The target was a type II toxin-antitoxin system RelE/ParE family toxin from Actinomycetota, with this sequence: MTYSIELTPGARRALTHDLPEAIAVACWNFISGDLAEHPYRVGSSLRDEHLGRYAARRGEFRIIYEIHDQVVVVRVVSIRHRRDVYRPR

The starting design was a 90-residue minibinder: ETPERVKEDLDFYLDIFIKKARLKLKAAAERGDEAELERQMDSIYEEFKREVAPYARYPENRPLVREALDEFARKLRREFLRELEAIRAR

The two are predicted to dock like this:
């Protein structure tokens, strides 16, 4: 079962502007592939103030996302490059 | 789905697929393999076409999809010719 992907404006901006070109392509391949196909398997649920959200990490990027089973959508909330952990660009 | 939203999605796919094309065509060009360069160009175009095809299900969006396909073809051919000339200059 493959989920549809929805990107927040911040996630879209990361893929088109913030991430280095090779990282952006790898990130999109992950989002449109493994994440869309196995959203519960590829990441881990978050706790506390992020309850209901998941995080997945691959190489030099970390993705926070939501799984909306009723509409079969994975909503990508944010994407961070490892160098952006402390200061967004 | 509004035409503005469709245009935003098509521009996003254009950007991502041009990045993918640059990476794949450069790798093929570094191997000096013109046949592989051409195969990669064709494969990437078909992949982009498949990605944007759902937007053409609604007739009102078909002009936007055609415009995106034409723009992608122009950009992809530019990248292909750039890398082809790099192979032949060796």
């Amino acid at each position: 079962m493959t989920y549809s992907i929805e990107l927040t404006p911040g996630a879209r901006r990361a893929l088109t502007h913030d991430l280095p070109e090779a990282i952006a392509v790898a990130c999109w391949n992950f989002i449109s592939g493994d994440l869309a196909e196995h959203p519960y398997r590829v990441g881990s649920s978050l706790r506390d103030e992020h309850l209901g959200r998941y995080a997945a990490r691959r190489g030099e990027f970390r993705i926070i996302y939501e799984i909306h089973d009723q509409v079969v959508v994975v909503r990508v909330v944010s994407i961070r490059h490892r160098r952006d952990v402390y200061r967004p660009r | 789905e509004t035409p503005e939203r469709v245009k935003e999605d098509l521009d996003f796919y254009l950007d991502i697929f041009i990045k993918k094309a640059r990476l794949k065509l450069k790798a093929a060009a570094e191997r000096g393999d013109e046949a592989e360069l051409e195969r990669q160009m064709d494969s990437i175009y078909e992949e982009f076409k498949r990605e944007v095809a759902p937007y053409a299900r609604y007739p009102e969006n078909r002009p936007l999809v055609r415009e995106a396909l034409d723009e992608f073809a122009r950009k992809l051919r530019r990248e292909f010719l750039r890398e082809l000339e790099a192979i032949r200059a060796r």

The site lay on a mostly helical face of the toxin, with Leu7 contributed by a strand, and the binder's first helix ran along it. At one end, binder Asp9 formed a salt bridge with target Arg12. In the middle, binder Phe12, Tyr13 and Ile16 gathered around target Trp28. At the other end, binder Lys19, Lys20, Arg22 and Leu23 met a stretch that included target Glu21, Ala22, Val25 and Asn29.

All structures and binding outcomes here were predictions, with no affinity measurements behind them. In each round, a script made several swaps in the working design, meaning the best binder so far.

## Round 1: Asp15Thr + Leu23Val

Binder Asp15 rested against target Thr16, and binder Leu23 against target Ala22 and Val25. Asp15Thr + Leu23Val was predicted to be an improvement, and it became the working design.

The threonine kept its predecessor's contact, while the shorter valine reached only target Val25. Binder Ile16 gained a contact with target Ala24, and binder Lys19 now leaned on target Thr16. Shedding a charge and some bulk may have let the helix settle more snugly, though neither swap was tested alone.

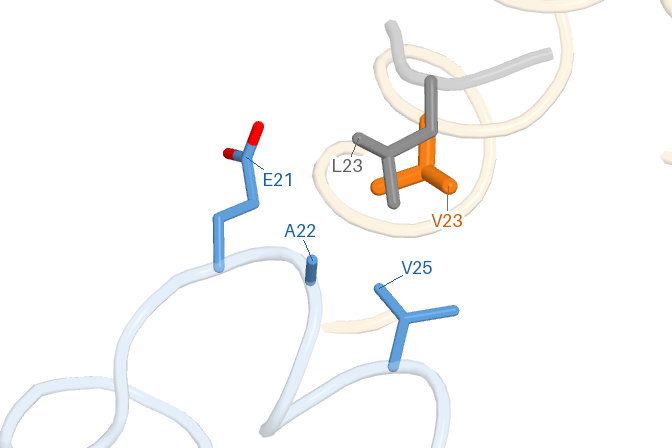
Leu23Val is shown with the old side chain in gray, the new one in orange, and target Glu21, Ala22 and Val25 in blue. Here and below, any dashes link polar atoms that lie close in one sampled model; the text follows the consensus of the predictions, so the two can differ.

## Round 2: Phe17Ala + Lys19Thr

Binder Phe17 only grazed target Trp28, while Lys19 lay across target Thr16 and Glu21. The binder with Phe17Ala + Lys19Thr was predicted to underperform the working design by a wide margin.

The alanine made no lasting contact, and the threonine reached only target Glu21. Elsewhere, binder Ile16 left target Ala24, binder Val23 left target Val25, and the hydrogen bond to target Asn29 disappeared. Shortening both side chains probably loosened this whole stretch of helix.

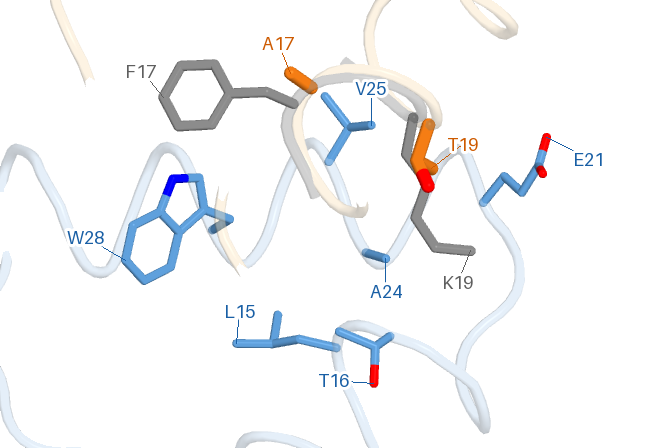
Phe17Ala + Lys19Thr is shown with target Leu15, Thr16, Glu21, Ala24, Val25 and Trp28.

## Round 3: Arg5Trp + Tyr13Val

Binder Arg5 had no regular partner on the target, whereas Tyr13 sat against target Trp28. Introducing Arg5Trp + Tyr13Val sharply lowered predicted binding.

Neither new residue held a contact, and binder Ile16 slipped off target Ala24. The likelier cause was the loss of the tyrosine ring, since a short, branched valine cannot offer a tryptophan the same broad surface.

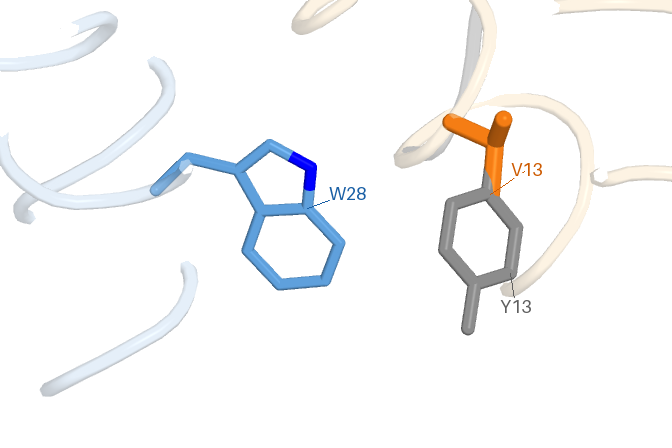
Tyr13Val is shown beside target Trp28.

## Round 4: Pro3Leu + Lys20Ile

Binder Pro3 lay outside the interface. Binder Lys20 rested on target Val25 and hydrogen-bonded to target Asn29. Pro3Leu + Lys20Ile was computed to be a wash and was not kept.

The leucine found no partner. The isoleucine still covered target Val25 but could not make the hydrogen bond, and binder Ile16 lost target Ala24. Nonpolar contact at position 20 may have been enough to make up for the missing bond.

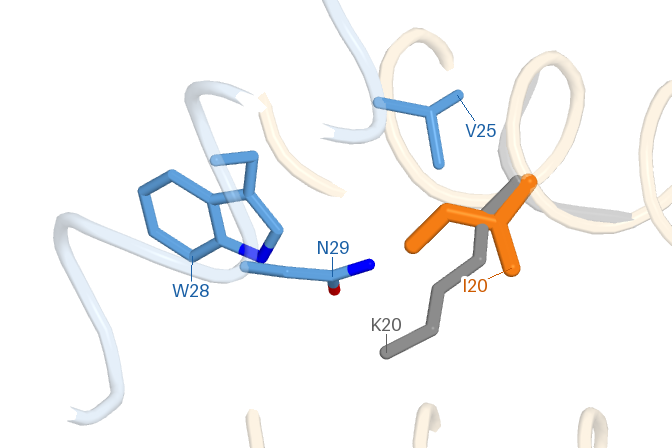
Lys20Ile is shown with target Val25, Trp28 and Asn29.

## Round 5: Asp9Thr + Tyr13Glu + Val23Met

Binder Asp9 paired with target Arg12, Tyr13 with target Trp28, and Val23 with target Val25. In the predictions, the binder with Asp9Thr + Tyr13Glu + Val23Met fell far short of the working design.

The threonine gave up the salt bridge, the glutamate scarcely reached target Trp28, and binder Lys20 lost its hydrogen bond. The methionine touched both target Ala22 and Val25, but this apparently could not offset the loss of a charge pair and an aromatic contact.

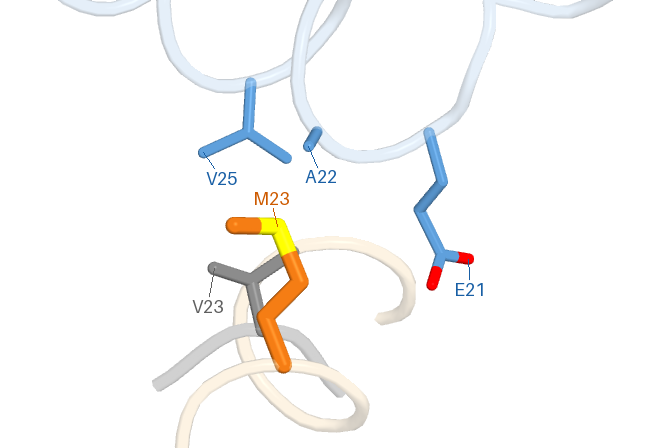
Val23Met is shown with target Glu21, Ala22 and Val25.

## Round 6: Glu8Asp + Thr15Ile + Arg22Gln

Binder Glu8 brushed target Arg12, and Thr15 touched target Thr16. Binder Arg22 lay against target Glu21 and formed a salt bridge with it. Introducing Glu8Asp + Thr15Ile + Arg22Gln was expected to weaken binding greatly.

The aspartate and isoleucine kept the old contacts, and the glutamine stayed against target Glu21 without the bridge. Binder Ile16 also lost target Leu15. The missing charge pair was a plausible cause, as was a shift in packing around the bulkier isoleucine.

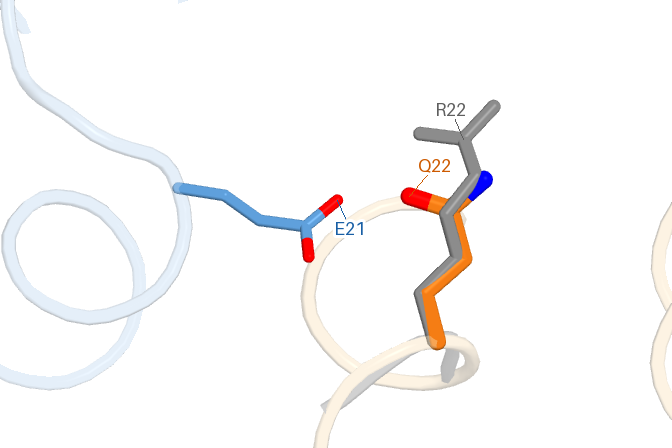
Arg22Gln is shown beside target Glu21.

## Round 7: Arg22Tyr + Glu51Asp

Binder Arg22 bridged to target Glu21, while Glu51, on the binder's second helix, skimmed target Trp28. Arg22Tyr + Glu51Asp was modelled as a large setback.

The tyrosine touched target Glu21 without bonding to it, and the shorter aspartate fell away from the target. Binder Val23 traded target Val25 for Ala22. The result suggested that packing alone was a poor substitute for a polar bond to the target's carboxylate.

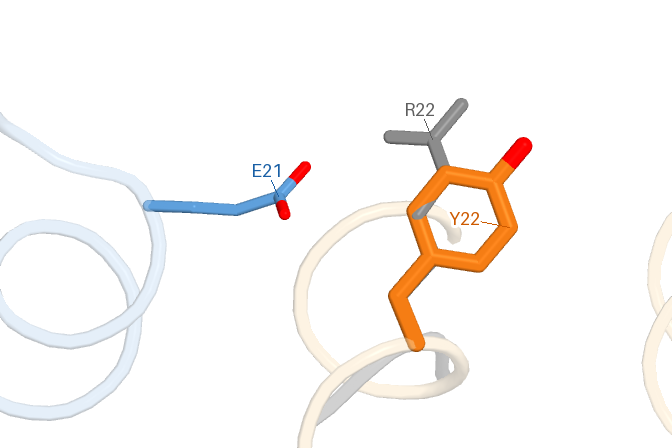
Arg22Tyr is shown beside target Glu21.

## Round 8: Lys19Arg + Lys20Arg + Glu51Asn

Binder Lys19 touched target Thr16 and Glu21, Lys20 engaged target Val25 and Asn29, and Glu51 grazed target Trp28. The binder with Lys19Arg + Lys20Arg + Glu51Asn was predicted to underperform the working design.

Binder Arg19 hydrogen-bonded to the backbone of target Leu15, Thr16 and Leu19 and added a salt bridge to target Glu21. Binder Arg20 kept the lysine's contacts, and the asparagine lost only a faint one. These contacts did not explain the decline.

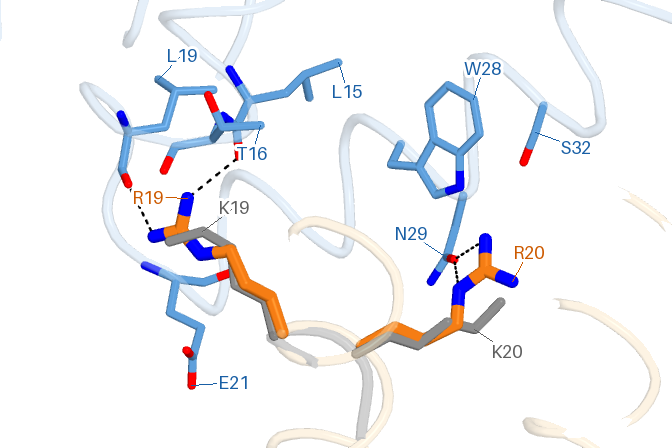
Lys19Arg + Lys20Arg is shown with target Leu15, Thr16, Leu19, Glu21, Trp28, Asn29 and Ser32.

## Round 9: Arg22His + Glu51Arg

Binder Arg22 held its salt bridge to target Glu21, and Glu51 sat at the fringe of target Trp28. Introducing Arg22His + Glu51Arg left predicted binding about level, so the working design stayed as it was.

The histidine lay against target Glu21 and hydrogen-bonded to it, while the new arginine settled onto target Trp28. Either the hydrogen bond stood in adequately for the bridge, or a gain at position 51 masked a loss at position 22.

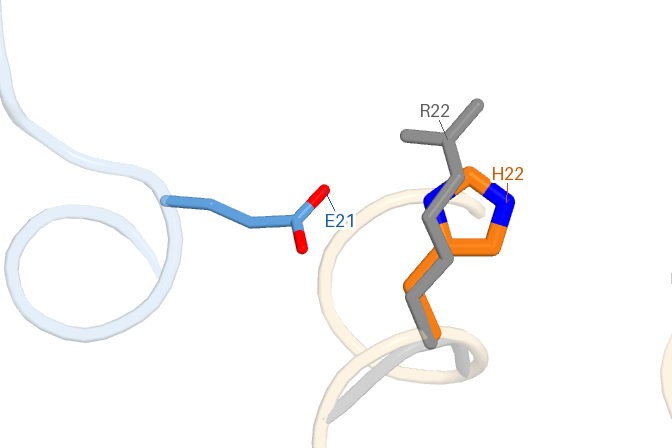
Arg22His is shown beside target Glu21.

## Round 10: Tyr13Phe + Lys19Arg

Binder Tyr13 pressed against target Trp28, and Lys19 against target Thr16 and Glu21. Tyr13Phe + Lys19Arg was predicted to make little difference and was not carried forward.

The phenylalanine preserved the ring contact, suggesting that the tyrosine hydroxyl was dispensable. The arginine again bonded to the target backbone and bridged to target Glu21, with no evident net benefit. The cost of stripping water from these groups and fixing a flexible side chain may have cancelled the gain.

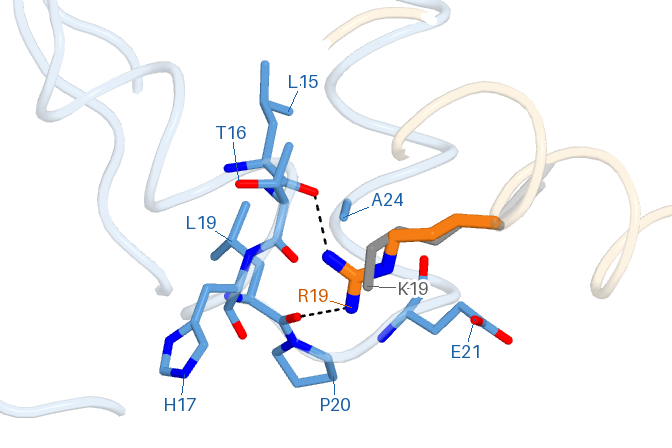
Lys19Arg is shown with nearby target residues, including Leu15, Thr16, Leu19 and Glu21.

## Round 11: Glu8Gln + Tyr13Ala + Arg22Phe

Binder Glu8 lightly touched target Arg12, Tyr13 lay on target Trp28, and Arg22 paired with target Glu21. The binder with Glu8Gln + Tyr13Ala + Arg22Phe was computed to trail the working design badly.

The glutamine remained marginal, the alanine lost target Trp28, and the phenylalanine met target Glu21 with no charge to offer. Binder Ile16 left target Ala24, and binder Val23 moved from target Val25 to Ala22. Losing the ring at position 13 and the salt bridge probably both contributed.

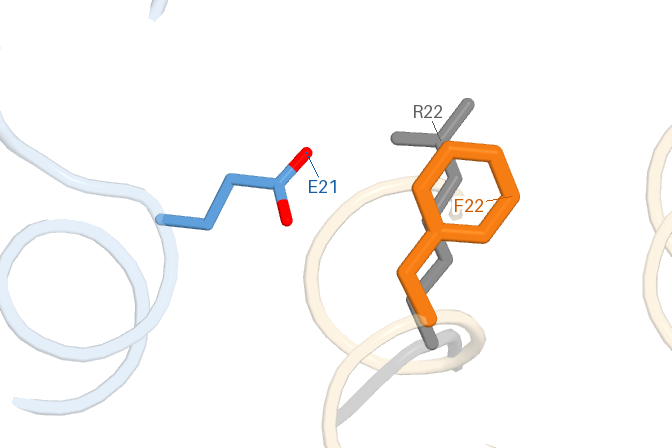
Arg22Phe is shown beside target Glu21.

## Round 12: Asp9Ala + Arg22Tyr

Binder Asp9 and Arg22 formed salt bridges at opposite ends of the site, to target Arg12 and Glu21 respectively. Introducing Asp9Ala + Arg22Tyr cut predicted binding steeply.

Both bridges vanished, the tyrosine hardly reached target Glu21, and binder Val23 came off target Val25. The two charge pairs may have helped hold the helix in register, though their separate shares could not be told apart.

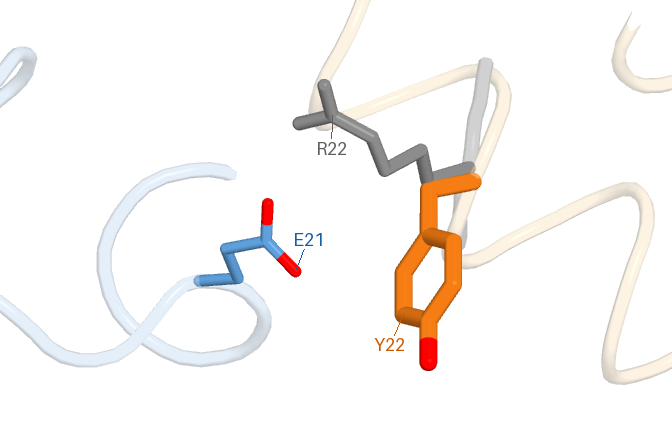
Arg22Tyr is shown with target Glu21.

## Round 13: Glu8Asp + Lys19Glu + Arg22Phe

Binder Glu8 grazed target Arg12. Binder Lys19 and Arg22 both met target Glu21, with the lysine also touching target Thr16. Glu8Asp + Lys19Glu + Arg22Phe was predicted to be a severe setback.

The variant could not be placed reliably on the target, so its contacts were unknown. Removing two positive charges near target Glu21 and adding a negative one plausibly turned attraction into repulsion.

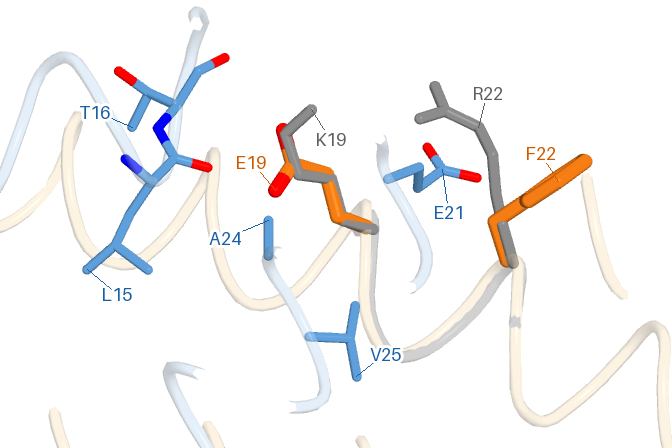
Lys19Glu + Arg22Phe is shown overlaid on the working design's pose, with target Leu15, Thr16, Glu21, Ala24 and Val25.

## Round 14: Leu14Ile + Phe17Tyr + Glu51Arg

Binder Leu14 had no consistent target contact, and binder Phe17 and Glu51 each only brushed target Trp28. The binder with Leu14Ile + Phe17Tyr + Glu51Arg was predicted to outbind the working design and replaced it, carrying all three swaps forward.

The tyrosine lay against target Trp28 and hydrogen-bonded to it, and the arginine rested on the same residue. The isoleucine stayed out of the interface. Fuller enclosure of the tryptophan was the likely benefit, since tyrosine adds a bonding hydroxyl and arginine's flat, positive tip suits an aromatic ring better than a carboxylate does. No single swap could be credited.

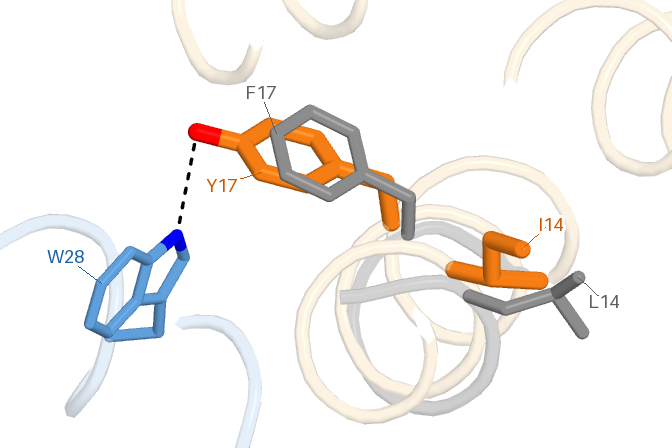
Leu14Ile + Phe17Tyr is shown with target Trp28.

## Round 15: Phe12Asp + Lys20His

Binder Phe12 nestled among target Leu7, Arg12, Leu15, Thr16 and Trp28, while binder Lys20 engaged target Val25 and Asn29. Introducing Phe12Asp + Lys20His lowered modelled binding far below that of the new working design.

The aspartate retained only target Thr16, the histidine made just glancing contact with the lysine's partners, and binder Ile16 lost target Ala24. Position 20 had tolerated a different swap in round 4, so suspicion fell mainly on placing a small, charged group in a largely nonpolar hollow.

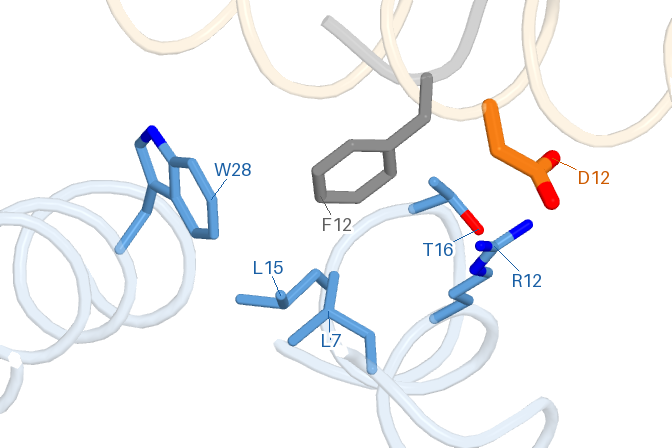
Phe12Asp is shown among target Leu7, Arg12, Leu15, Thr16 and Trp28.

## Round 16: Glu8Ser + Phe12Asp + Lys19Ala

Binder Glu8 skimmed target Arg12, and Phe12 filled the hollow beside target Trp28. Binder Lys19 lay across target Thr16 and Glu21, and in this working design it also hydrogen-bonded to that threonine's backbone. Glu8Ser + Phe12Asp + Lys19Ala was computed to be a major step backward.

The aspartate touched target Thr16 and this time formed a salt bridge with target Arg12. The serine had no partner, the alanine kept only target Glu21, and binder Ile16 lost target Ala24. A new charge pair apparently could not repay the lost packing and backbone bond.

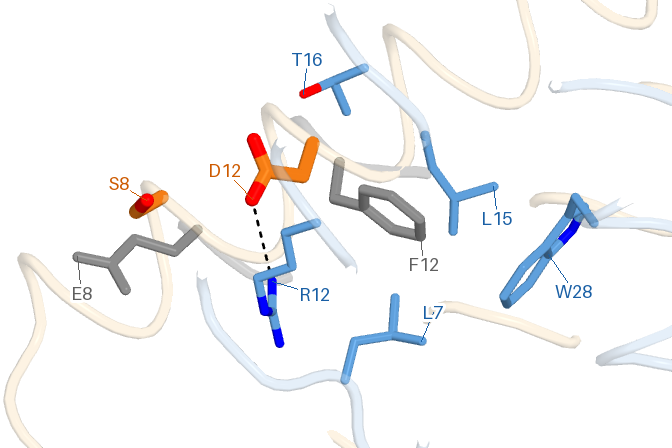
Glu8Ser + Phe12Asp is shown with target Leu7, Arg12, Leu15, Thr16 and Trp28.

## Round 17: Glu8Leu + Tyr13Pro

Binder Glu8 lay at the edge of target Arg12, and Tyr13 flanked target Trp28. The binder with Glu8Leu + Tyr13Pro was expected to bind less well than the working design.

Neither new residue kept hold of the target, and binder Asp9 lost its bridge to target Arg12. Besides removing the aromatic ring, proline may have distorted the helix, because it cannot donate the backbone hydrogen bond to the preceding turn.

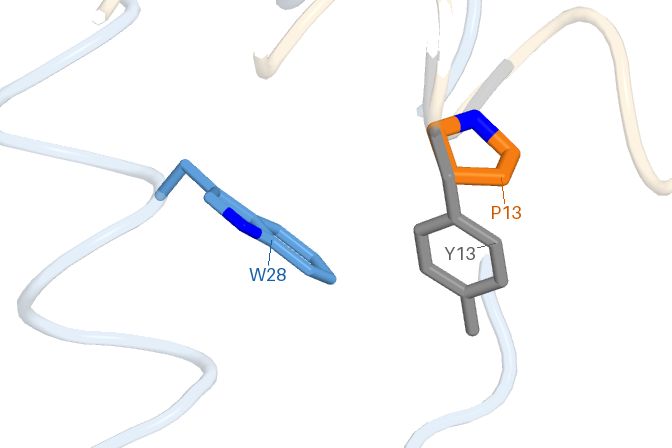
Tyr13Pro is shown beside target Trp28.

## Round 18: Phe12Met + Ile16Val + Lys19Leu

Binder Phe12 occupied its hollow, and Ile16 touched target Leu15, Ala24 and Trp28. Binder Lys19 spanned target Thr16 and Glu21. Introducing Phe12Met + Ile16Val + Lys19Leu greatly reduced predicted binding.

The methionine kept target Leu7, Arg12 and Thr16 but missed target Leu15 and Trp28. The valine no longer reached target Ala24, and the leucine kept only target Glu21, with no backbone bond. All three replacements were hydrophobic, which suggested that the site also required the appropriate shape and reach.

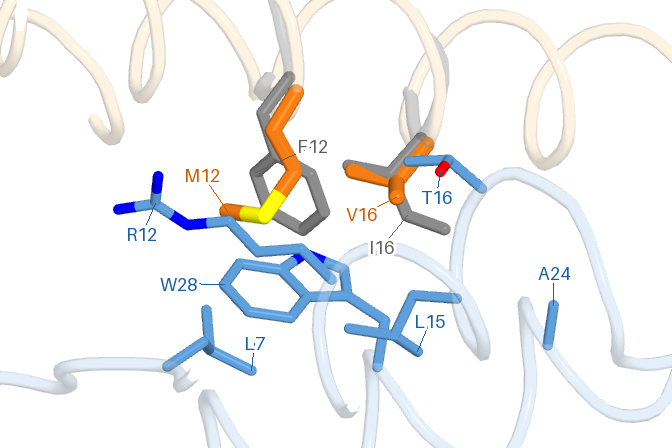
Phe12Met + Ile16Val is shown with target Leu7, Arg12, Leu15, Thr16, Ala24 and Trp28.

## Round 19: Lys19Phe + Val23Ile

Binder Lys19 bonded to the backbone of target Thr16 and lay against target Glu21, while binder Val23 rested on target Val25. Lys19Phe + Val23Ile was predicted to be a setback.

Both new residues touched more of the target, the phenylalanine adding its Ala24 and the isoleucine its Ala22. However, the backbone bond was gone, binder Lys20 lost its bond to target Asn29, and binder Arg22 no longer packed against target Glu21. The added bulk may have displaced these polar neighbours.

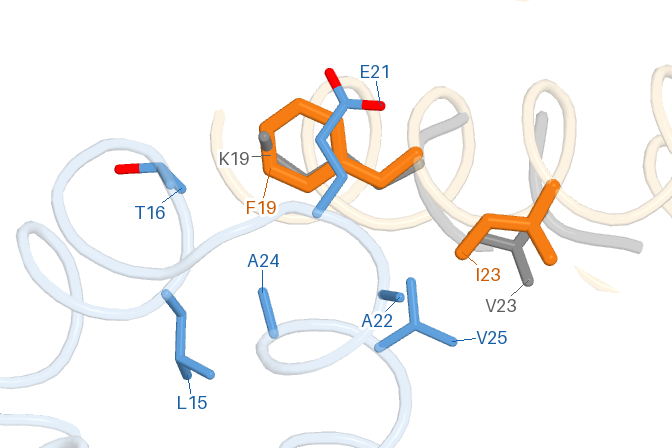
Lys19Phe + Val23Ile is shown with target Leu15, Thr16, Glu21, Ala22, Ala24 and Val25.

## The resulting design

The best design came from round 14 and was predicted to bind better than the start, with a confidently modelled interface. It carried Asp15Thr + Leu23Val from round 1, together with Leu14Ile + Phe17Tyr + Glu51Arg.

Its sequence was: ETPERVKEDLDFYITIYIKKARVKLKAAAERGDEAELERQMDSIYEEFKRRVAPYARYPENRPLVREALDEFARKLRREFLRELEAIRAR

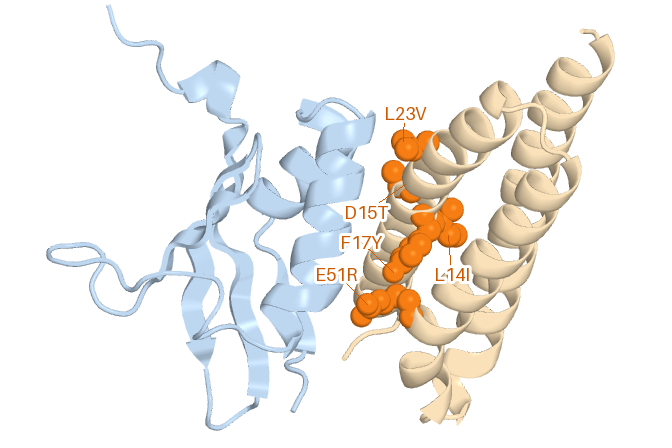
The whole final complex is shown with the target in pale blue, the binder in pale orange, and side chains that differ from the start as orange spheres.

## What the predictions favored

Because swaps always came in groups, the preferences at single positions remained inferences. The predictions chiefly favored a binder that surrounded target Trp28 and filled the nonpolar surface beside it. That meant phenylalanine at binder position 12, an aromatic ring at 13 (tyrosine or phenylalanine) and the reach of isoleucine at 16. Binder Tyr17 and Arg51 completed the enclosure in the best design.

Around this core, they favored binder Asp9 opposite target Arg12, and a residue at binder position 22 able to bond to target Glu21, either arginine or possibly histidine. Binder position 19 did best with a long, positive side chain, although arginine showed no advantage over lysine. Position 20 accepted lysine or isoleucine against target Val25, and compact threonine and valine served at binder positions 15 and 23.

The predictions disfavored designs that put an acid at binder position 12, 13 or 19, removed the ring at 12 or 13, or gave up either salt bridge without a polar replacement. Extra contacts alone were an unreliable guide, since several variants gained them and still had weaker predicted binding.